# Editing a minibinder against a GST C-terminal domain-containing protein

The target is a GST C-terminal domain-containing protein from Pseudomonadota.

Target sequence: MFNSAFDGLGAKAGDYYPPALQSKIDELNGWIYDNVNNGVYKAGFATSQQAYDEAVEKVFTALARLEQILGQHRYLTSDQLTEADIRLWTTLVRFDPVYVTHFKCDKYRISDYLNLYGFLRDIYQIPGIAETVNLDHIRHHYFRSHKTINPTGIISIGPWQDLLEPHGRDVRFG

Starting binder: SLFREYFRESLRLLERASRSEDNGELVILAIAFNFQAEYEAELASVEDRSEARRLKSEFSRRLRELRRRQ

A model of the two together, with the target as the first chain:
């Protein structure tokens, strides 16, 4: 059972959780958590074909909705960056190098989406953000920690992506 | 463990971010959410309920430490 660890972070008043947007942020965080952040775990740890099919369908249905939202605005709530964007981003940055293979979330890669892939790169390229992830450590952690999914400890070679490729969202929504 | 290595790395990054004038608060937020993502990965490997409770307590304590440095 994947838990509610995100509940423990709580929302903070400030630039990334502004009072006017808190209700929208909380709604998005709850929905994205259920269907994306935790949804990939439901797919990857499923022990029956039916449970996997159901979970993975919800993941990609949610990604299709997010693709539409991010086609209309630079960020999830508006053209203003909030904590909701960073919460989604942590799953997106792990999606192709971990979740596609490890959790069998392989209908599409994030890099197959115009807006999700652009958003991933947009956030990644904010000064200081790239250093907050070490994908080599992350991949080792997932592939070697979940013996029910990956008993051999083998780490896949891909899929791989160029997170530094220009995204154009600053011009497009600027 | 790999989870604990990630926490040590998170502290190192936090110290650098706290010295930066640009995007420091956003970077700290990203550090915290990435740490939480790694906590979820570690928690998913734990079957024993006592171990899971200890891990949650450890995560909560370390997350408060990260927040306090904001």

All structures and binding effects described here are model predictions, and experiments might show otherwise.

## 1. Binder positions 42 and 43

Editing Glu42 to Pro and Leu43 to Ser is computed to be unfavorable. Glu42, in the binder's second helix, hydrogen bonds to target His141. Pro42 makes no lasting contact, and binder Glu38 also loses its bond to that histidine, although Ser43 reaches target Phe45. Proline cannot donate a backbone hydrogen bond, so it may distort the helix. The starting design remains the current lead.

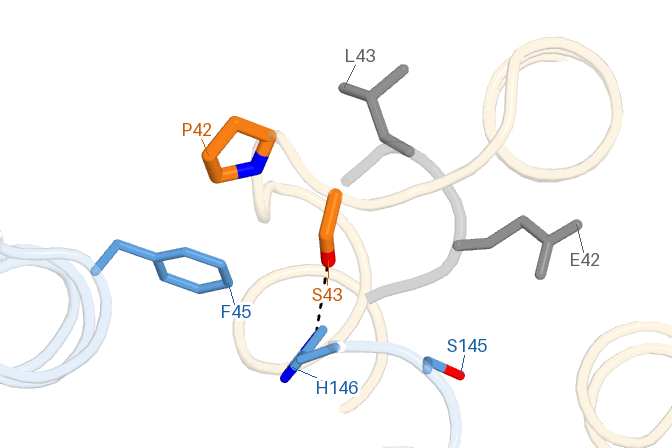
Leu43 to Ser and Glu42 to Pro near target Phe45, Ser145 and His146, with old side chains gray, new ones orange and target residues blue. Each close-up shows one of several predicted models, with close polar atoms joined by dashes; the text follows the consensus of the predictions, so the two can differ.

## 2. Binder positions 3 and 40

The mutant with Phe3 to Lys and Glu40 to Gln ranks worse. Phe3, in the first helix, only grazes target His141, and Lys3 has no regular partner. Glu40 brushes target Asn3, Phe6 and Tyr41, whereas Gln40 lies loosely by Arg94, His137 and His141 in an altered pose. Such light contacts do not explain the decline.

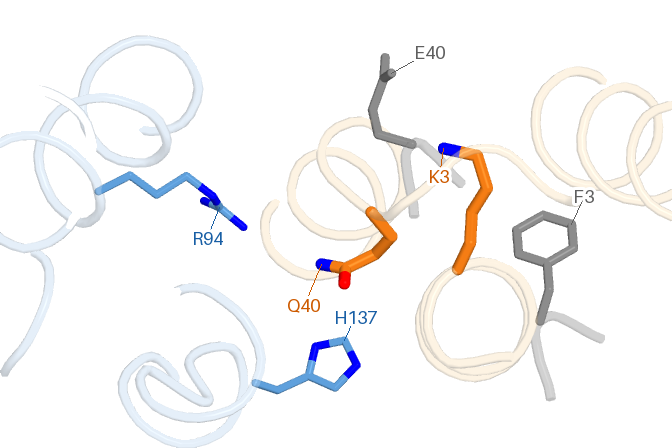
Glu40 to Gln and Phe3 to Lys, with target Arg94 and His137.

## 3. Binder positions 34, 38 and 63

Together, Asn34 to Leu, Glu38 to Lys and Leu63 to Asn are predicted to be severely damaging. In the current lead, Asn34 hydrogen bonds to target Arg94 and Thr132, while Glu38 forms a salt bridge with Arg94 and a hydrogen bond with His141. Leucine's side chain cannot hydrogen bond, and lysine would repel the arginine, which plausibly explains why the binder shifts. Leu34 ends up against target Phe6, and Lys38 against target Phe2 and Ala5. Asn63, in the third helix, keeps the leucine's contact with target Leu9 and bonds to the Gly8 backbone.

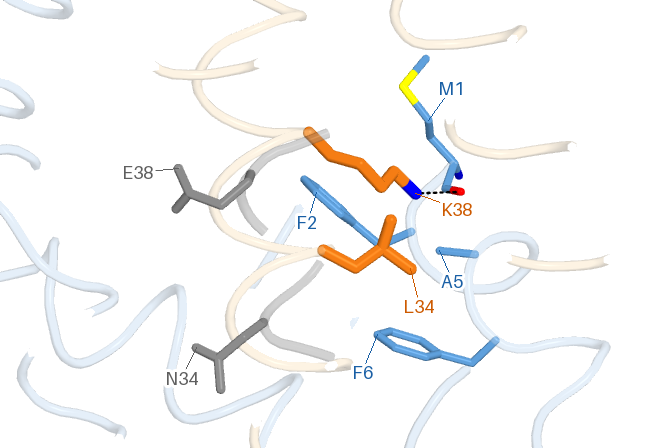
Asn34 to Leu and Glu38 to Lys, with target Met1, Phe2, Ala5 and Phe6.

## 4. Binder positions 34 and 36

Asn34 to Tyr with Gln36 to Ile is expected to hurt greatly. Tyr34 finds no stable partner in place of target Arg94 and Thr132. As the pose changes, position 36 leaves target Ala5, Phe6 and Leu9 for Thr132. The site at 34 may need a small polar group, though neither edit is tested alone.

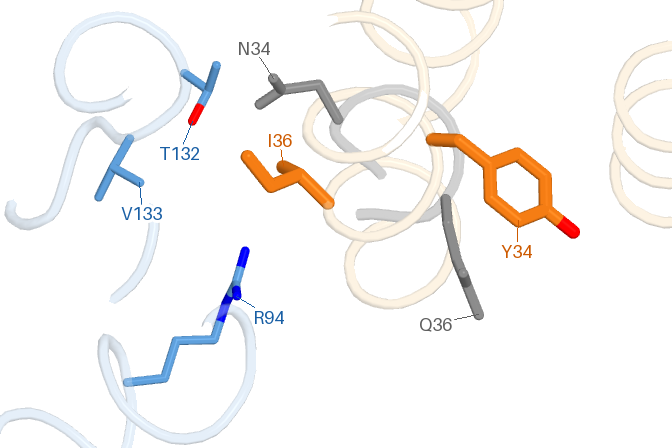
Gln36 to Ile and Asn34 to Tyr, with target Arg94, Thr132 and Val133.

## 5. Binder positions 30, 38 and 40

Combining Ala30 to Ile, Glu38 to Pro and Glu40 to Ala ranks far worse. The mutant cannot be placed reliably on the target, so any explanation rests on the old contacts. Proline removes the carboxylate that pairs with target Arg94 and probably disrupts the second helix, while isoleucine may crowd target Thr132, where Ala30 rests. Glu40 has little contact to lose.

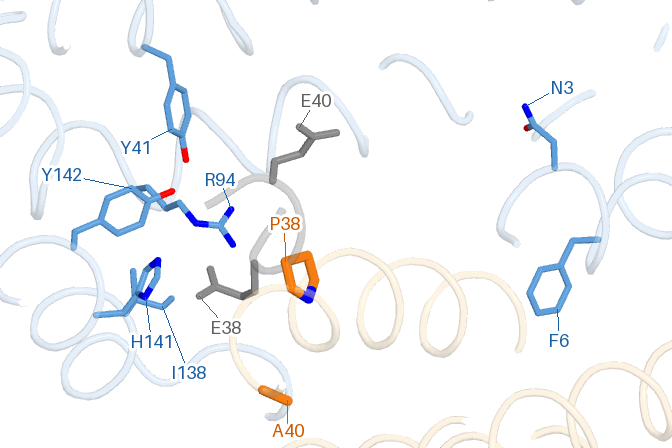
Glu38 to Pro and Glu40 to Ala, with target residues including Tyr41, Arg94 and His141.

## 6. Binder positions 27 and 41

Val27 to Ile and Ala41 to Leu are jointly computed to be unfavorable. Ala41 lies against target Tyr142, its backbone hydrogen bonded to Tyr41 and His146. Leu41 keeps none of this, suggesting that so close an approach leaves little room for a larger side chain. In the new pose, position 27 moves from target Gly128 to Tyr16.

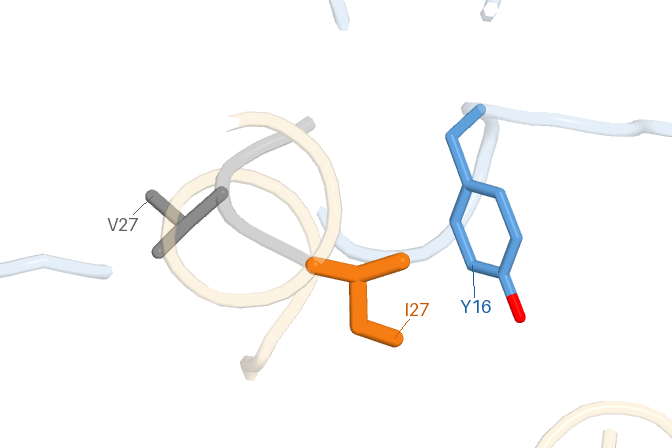
Val27 to Ile, with target Tyr16.

## 7. Binder positions 3, 16 and 38

The edits Phe3 to Ser, Arg16 to Leu and Glu38 to Lys are expected to hurt. The binder settles differently, and none of the new residues holds a contact. Phe3 and Arg16 only skim target His141 and Glu131, respectively, so the likeliest cause is the charge reversal at 38, which removes the salt bridge to target Arg94.

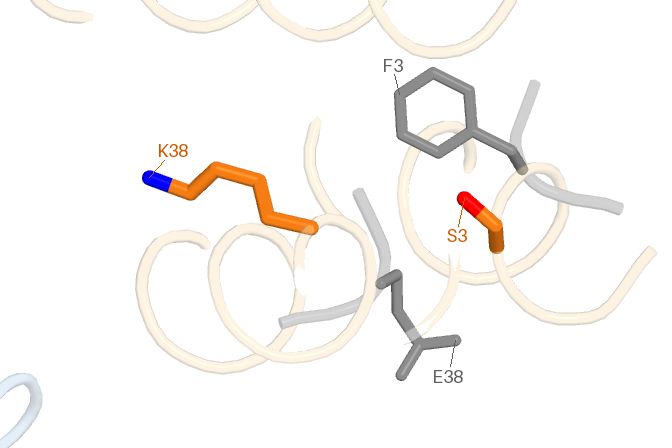
Glu38 to Lys and Phe3 to Ser, with no target residue close enough to be drawn.

## 8. Binder positions 44 and 59

Ala44 to Pro with Phe59 to Arg is predicted to be highly damaging. No dependable binding arrangement emerges. Ala44 normally meets the rings of target Tyr41 and Phe45, and proline could deform this end of the second helix. Phe59 has only a glancing contact with target Ala5, but replacing it with a charged residue might unsettle the binder's own fold.

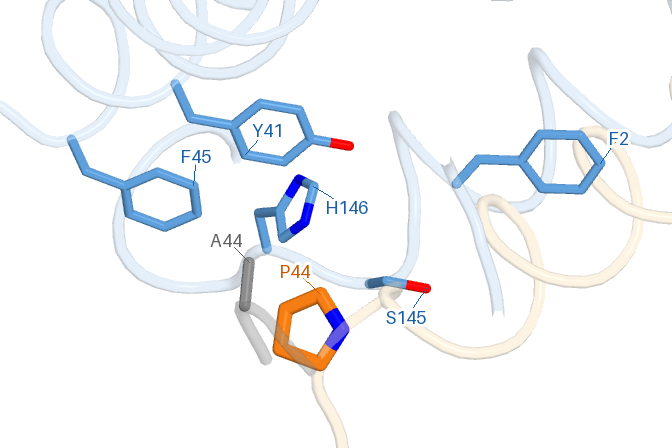
Ala44 to Pro, with target Phe2, Tyr41, Phe45, Ser145 and His146.

## 9. Binder positions 41 and 67

With Ala41 to Glu and Arg67 to Glu, the design ranks far worse. Like leucine before it, Glu41 loses the alanine's contacts, again consistent with limited space. Arg67 bonds to the backbone of target Gly8, albeit near the like-charged Lys12. Reversing its charge yields no salt bridge: the pose changes, leaving Glu67 against target Ala13, Gly14 and Tyr17, close to the acidic Glu83.

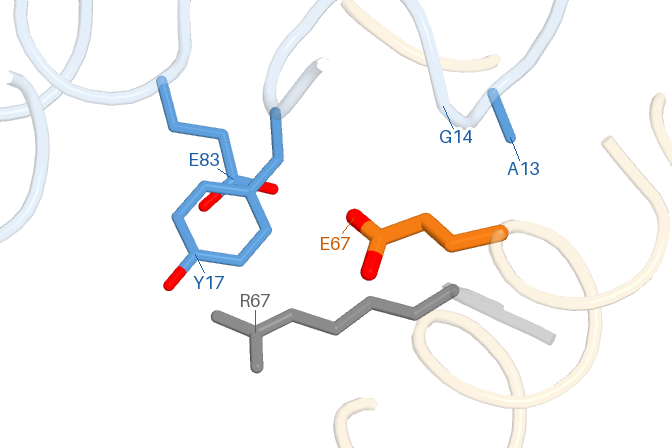
Arg67 to Glu, with target Ala13, Gly14, Tyr17 and Glu83.

## 10. Binder positions 33 and 43

Phe33 to Tyr plus Leu43 to Tyr is computed to be unfavorable. Phe33 nestles among target Leu9, Glu83, Ile86 and Arg87, but Tyr33 lies against Thr132 in a different pose. Position 43, previously without a regular partner, now meets target Tyr41 and Phe45. This new aromatic contact may draw the binder out of place, although the two effects cannot be separated. The starting design is still the current lead.

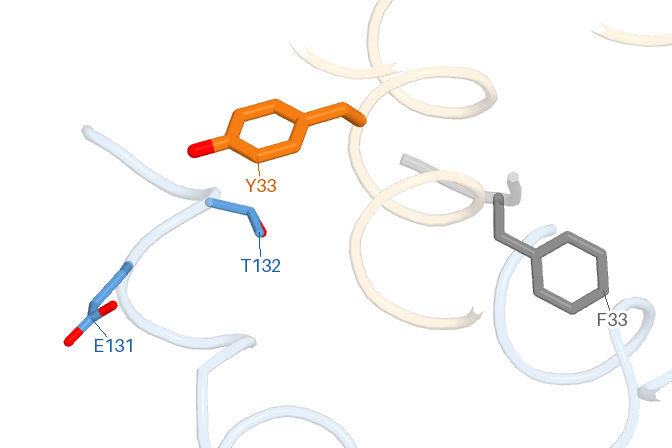
Phe33 to Tyr, with target Glu131 and Thr132.

## 11. Binder positions 2 and 13

Leu2 to Phe and Leu13 to Tyr, both in the first helix, are predicted to be advantageous. Leu13 touches target Glu131 and Thr132. The longer, polar Tyr13 hydrogen bonds to the Glu131 backbone and extends to Val133, Asn134 and His137. Phe2 loses the leucine's hold on target His140 and His141, but binder Tyr6 and Phe7, respectively, take up those histidines. The gain may reflect this reseating of the helix as a whole. Both edits enter the current lead.

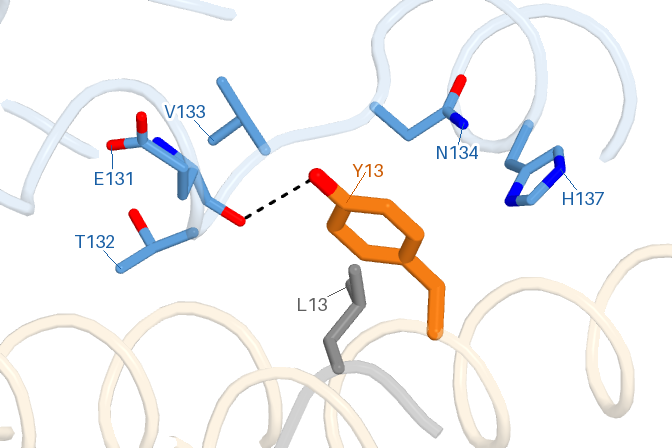
Leu13 to Tyr, with target Glu131, Thr132, Val133, Asn134 and His137.

## 12. Binder positions 13, 33 and 42

The mutant carrying Tyr13 to Leu, Phe33 to Glu and Glu42 to Ala ranks better. Glu33 stays against target Ile86 and Arg87 and forms a salt bridge with the arginine, which may outweigh its proximity to the acidic Glu83. The restored Leu13 gives up the tyrosine's hydrogen bond, and Ala42 gives up the bond to target His141, so neither appears essential. Alanine, unlike proline, also suits a helix. Meanwhile, binder Phe2 settles against target His140 and His141, and its backbone bonds to His137. No single edit can be credited, and all three pass into the current lead alongside Phe2.

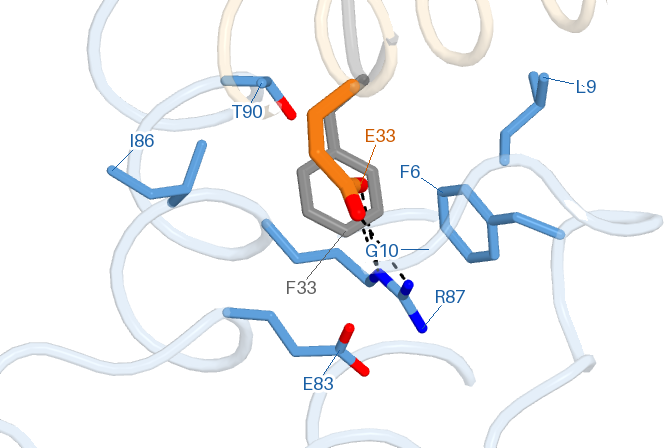
Phe33 to Glu, with target residues including Glu83, Ile86 and Arg87.

## 13. Binder positions 25 and 33

Glu25 to Arg with Glu33 to Tyr is predicted to be tolerated, ranking about level with the current lead. Arg25 turns a like-charge encounter with target Asp15 into a salt bridge. Tyr33 loses the bridge to target Arg87, but still lies against it and Ile86, adds contact with Phe6 and hydrogen bonds to Glu83. Gains and losses may cancel, and tyrosine evidently can fit here. Neither edit is retained.

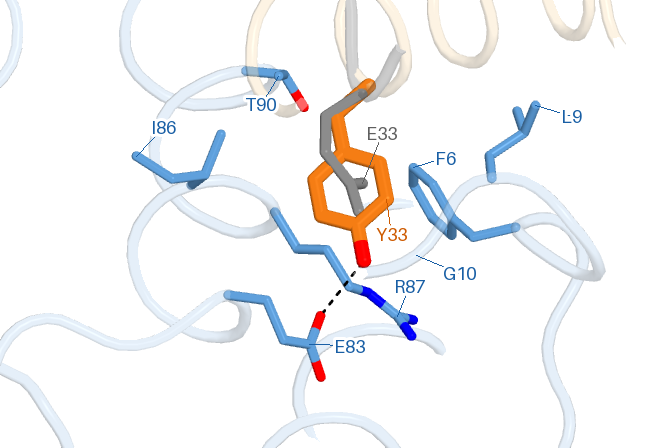
Glu33 to Tyr, with target residues including Phe6, Glu83, Ile86 and Arg87.

## 14. Binder positions 5, 26 and 67

Glu5 to Leu, Leu26 to Val and Arg67 to Asp are together expected to hurt. Leu26 fills a hydrophobic patch formed by target Tyr16, Leu81, Ile86, Ile126 and Ile129. The shorter valine reaches only Tyr16 and Ile86, probably leaving the patch underfilled. Asp67 also forfeits the arginine's hydrogen bond, which in the current lead goes to the backbone of target Gly10. Leu5 makes firmer contact with target His137, apparently without compensating.

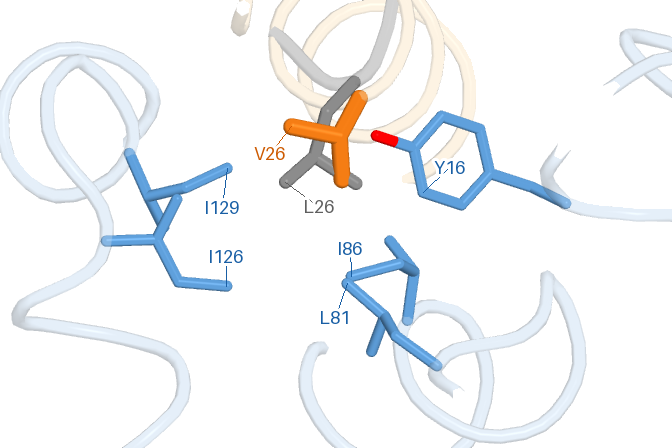
Leu26 to Val, with target Tyr16, Leu81, Ile86, Ile126 and Ile129.

## 15. Binder positions 5 and 40

Editing Glu5 to Ile and Glu40 to Met is computed to be roughly neutral. Met40 keeps the glutamate's contact with target Tyr41 and extends to Tyr33 and Asn38. Position 5 loses its faint contact with target His137, and binder Phe2 and Tyr6 let go of that histidine too. The extra packing brings no net predicted benefit, and the current lead stands.

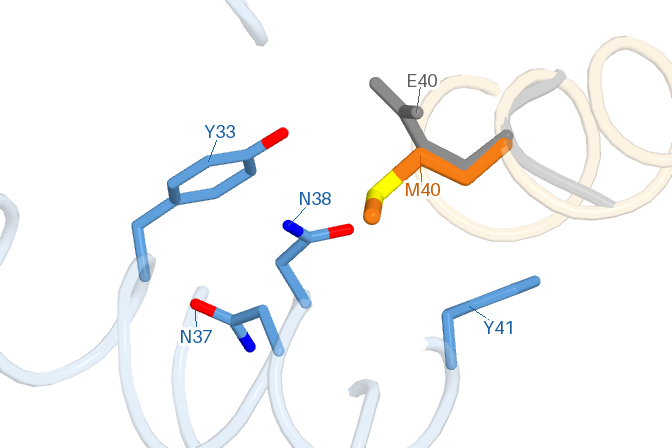
Glu40 to Met, with target Tyr33, Asn37, Asn38 and Tyr41.

## 16. Binder positions 27, 40 and 42

The combination of Val27 to Ser, Glu40 to Ile and Ala42 to His ranks worse. Ser27 exchanges the valine's nonpolar contact with target Gly128 for a hydrogen bond to its backbone. Ile40 still meets target Tyr41, and His42, like the alanine, hardly reaches His141. Elsewhere, binder Ala37 loses contact with target Arg94, and Ser45 its bond to the backbone of target Ser145. The second helix may sit less snugly, but the contacts single out no edit.

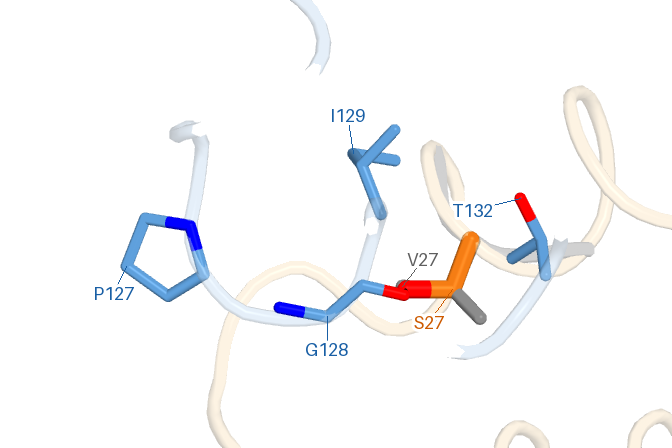
Val27 to Ser, with target Pro127, Gly128, Ile129 and Thr132.

## The final design and the target's preferences

The best design is mutant 12, which differs from the start by Leu2 to Phe, Phe33 to Glu and Glu42 to Ala. It ranks far better than the starting binder, and its interface is predicted with confidence.

Final binder: SFFREYFRESLRLLERASRSEDNGELVILAIAENFQAEYEAALASVEDRSEARRLKSEFSRRLRELRRRQ

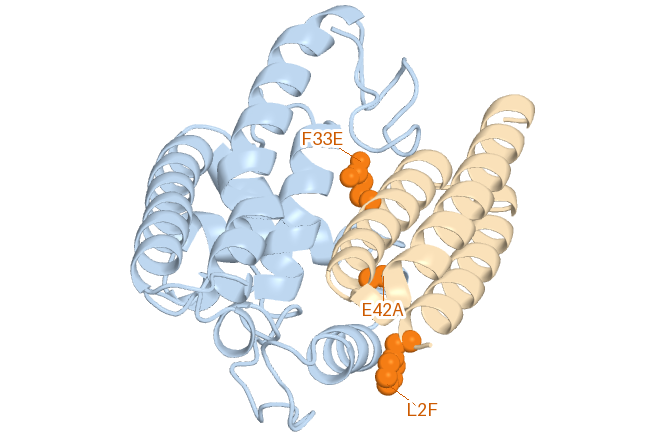
The final complex, with the target pale blue, the binder pale orange and side chains that differ from the start as orange spheres.

Since every mutant combines edits, preferences at single positions are inferences. The predictions favor a binder whose second helix carries the interface. Leu26 supplies a hydrophobic side chain long enough to span the patch around target Ile86, and the small polar Asn34 and acidic Glu38 engage target Arg94. Alanine suits the close approaches at binder positions 30, 41 and 44. Position 33 accepts glutamate paired with target Arg87, or an aromatic ring in some sequence contexts. On the flanks, the best design sets Phe2 against target His140 and His141, Val27 against Gly128, and Arg67 by the Gly10 backbone.

The predictions disfavor proline in the second helix, large or nonpolar replacements for Asn34, lysine at 38, bulk at 41, a shorter side chain at 26 and acidic residues at 67. Added contacts at the margins, such as those of Met40, are not in themselves expected to strengthen binding.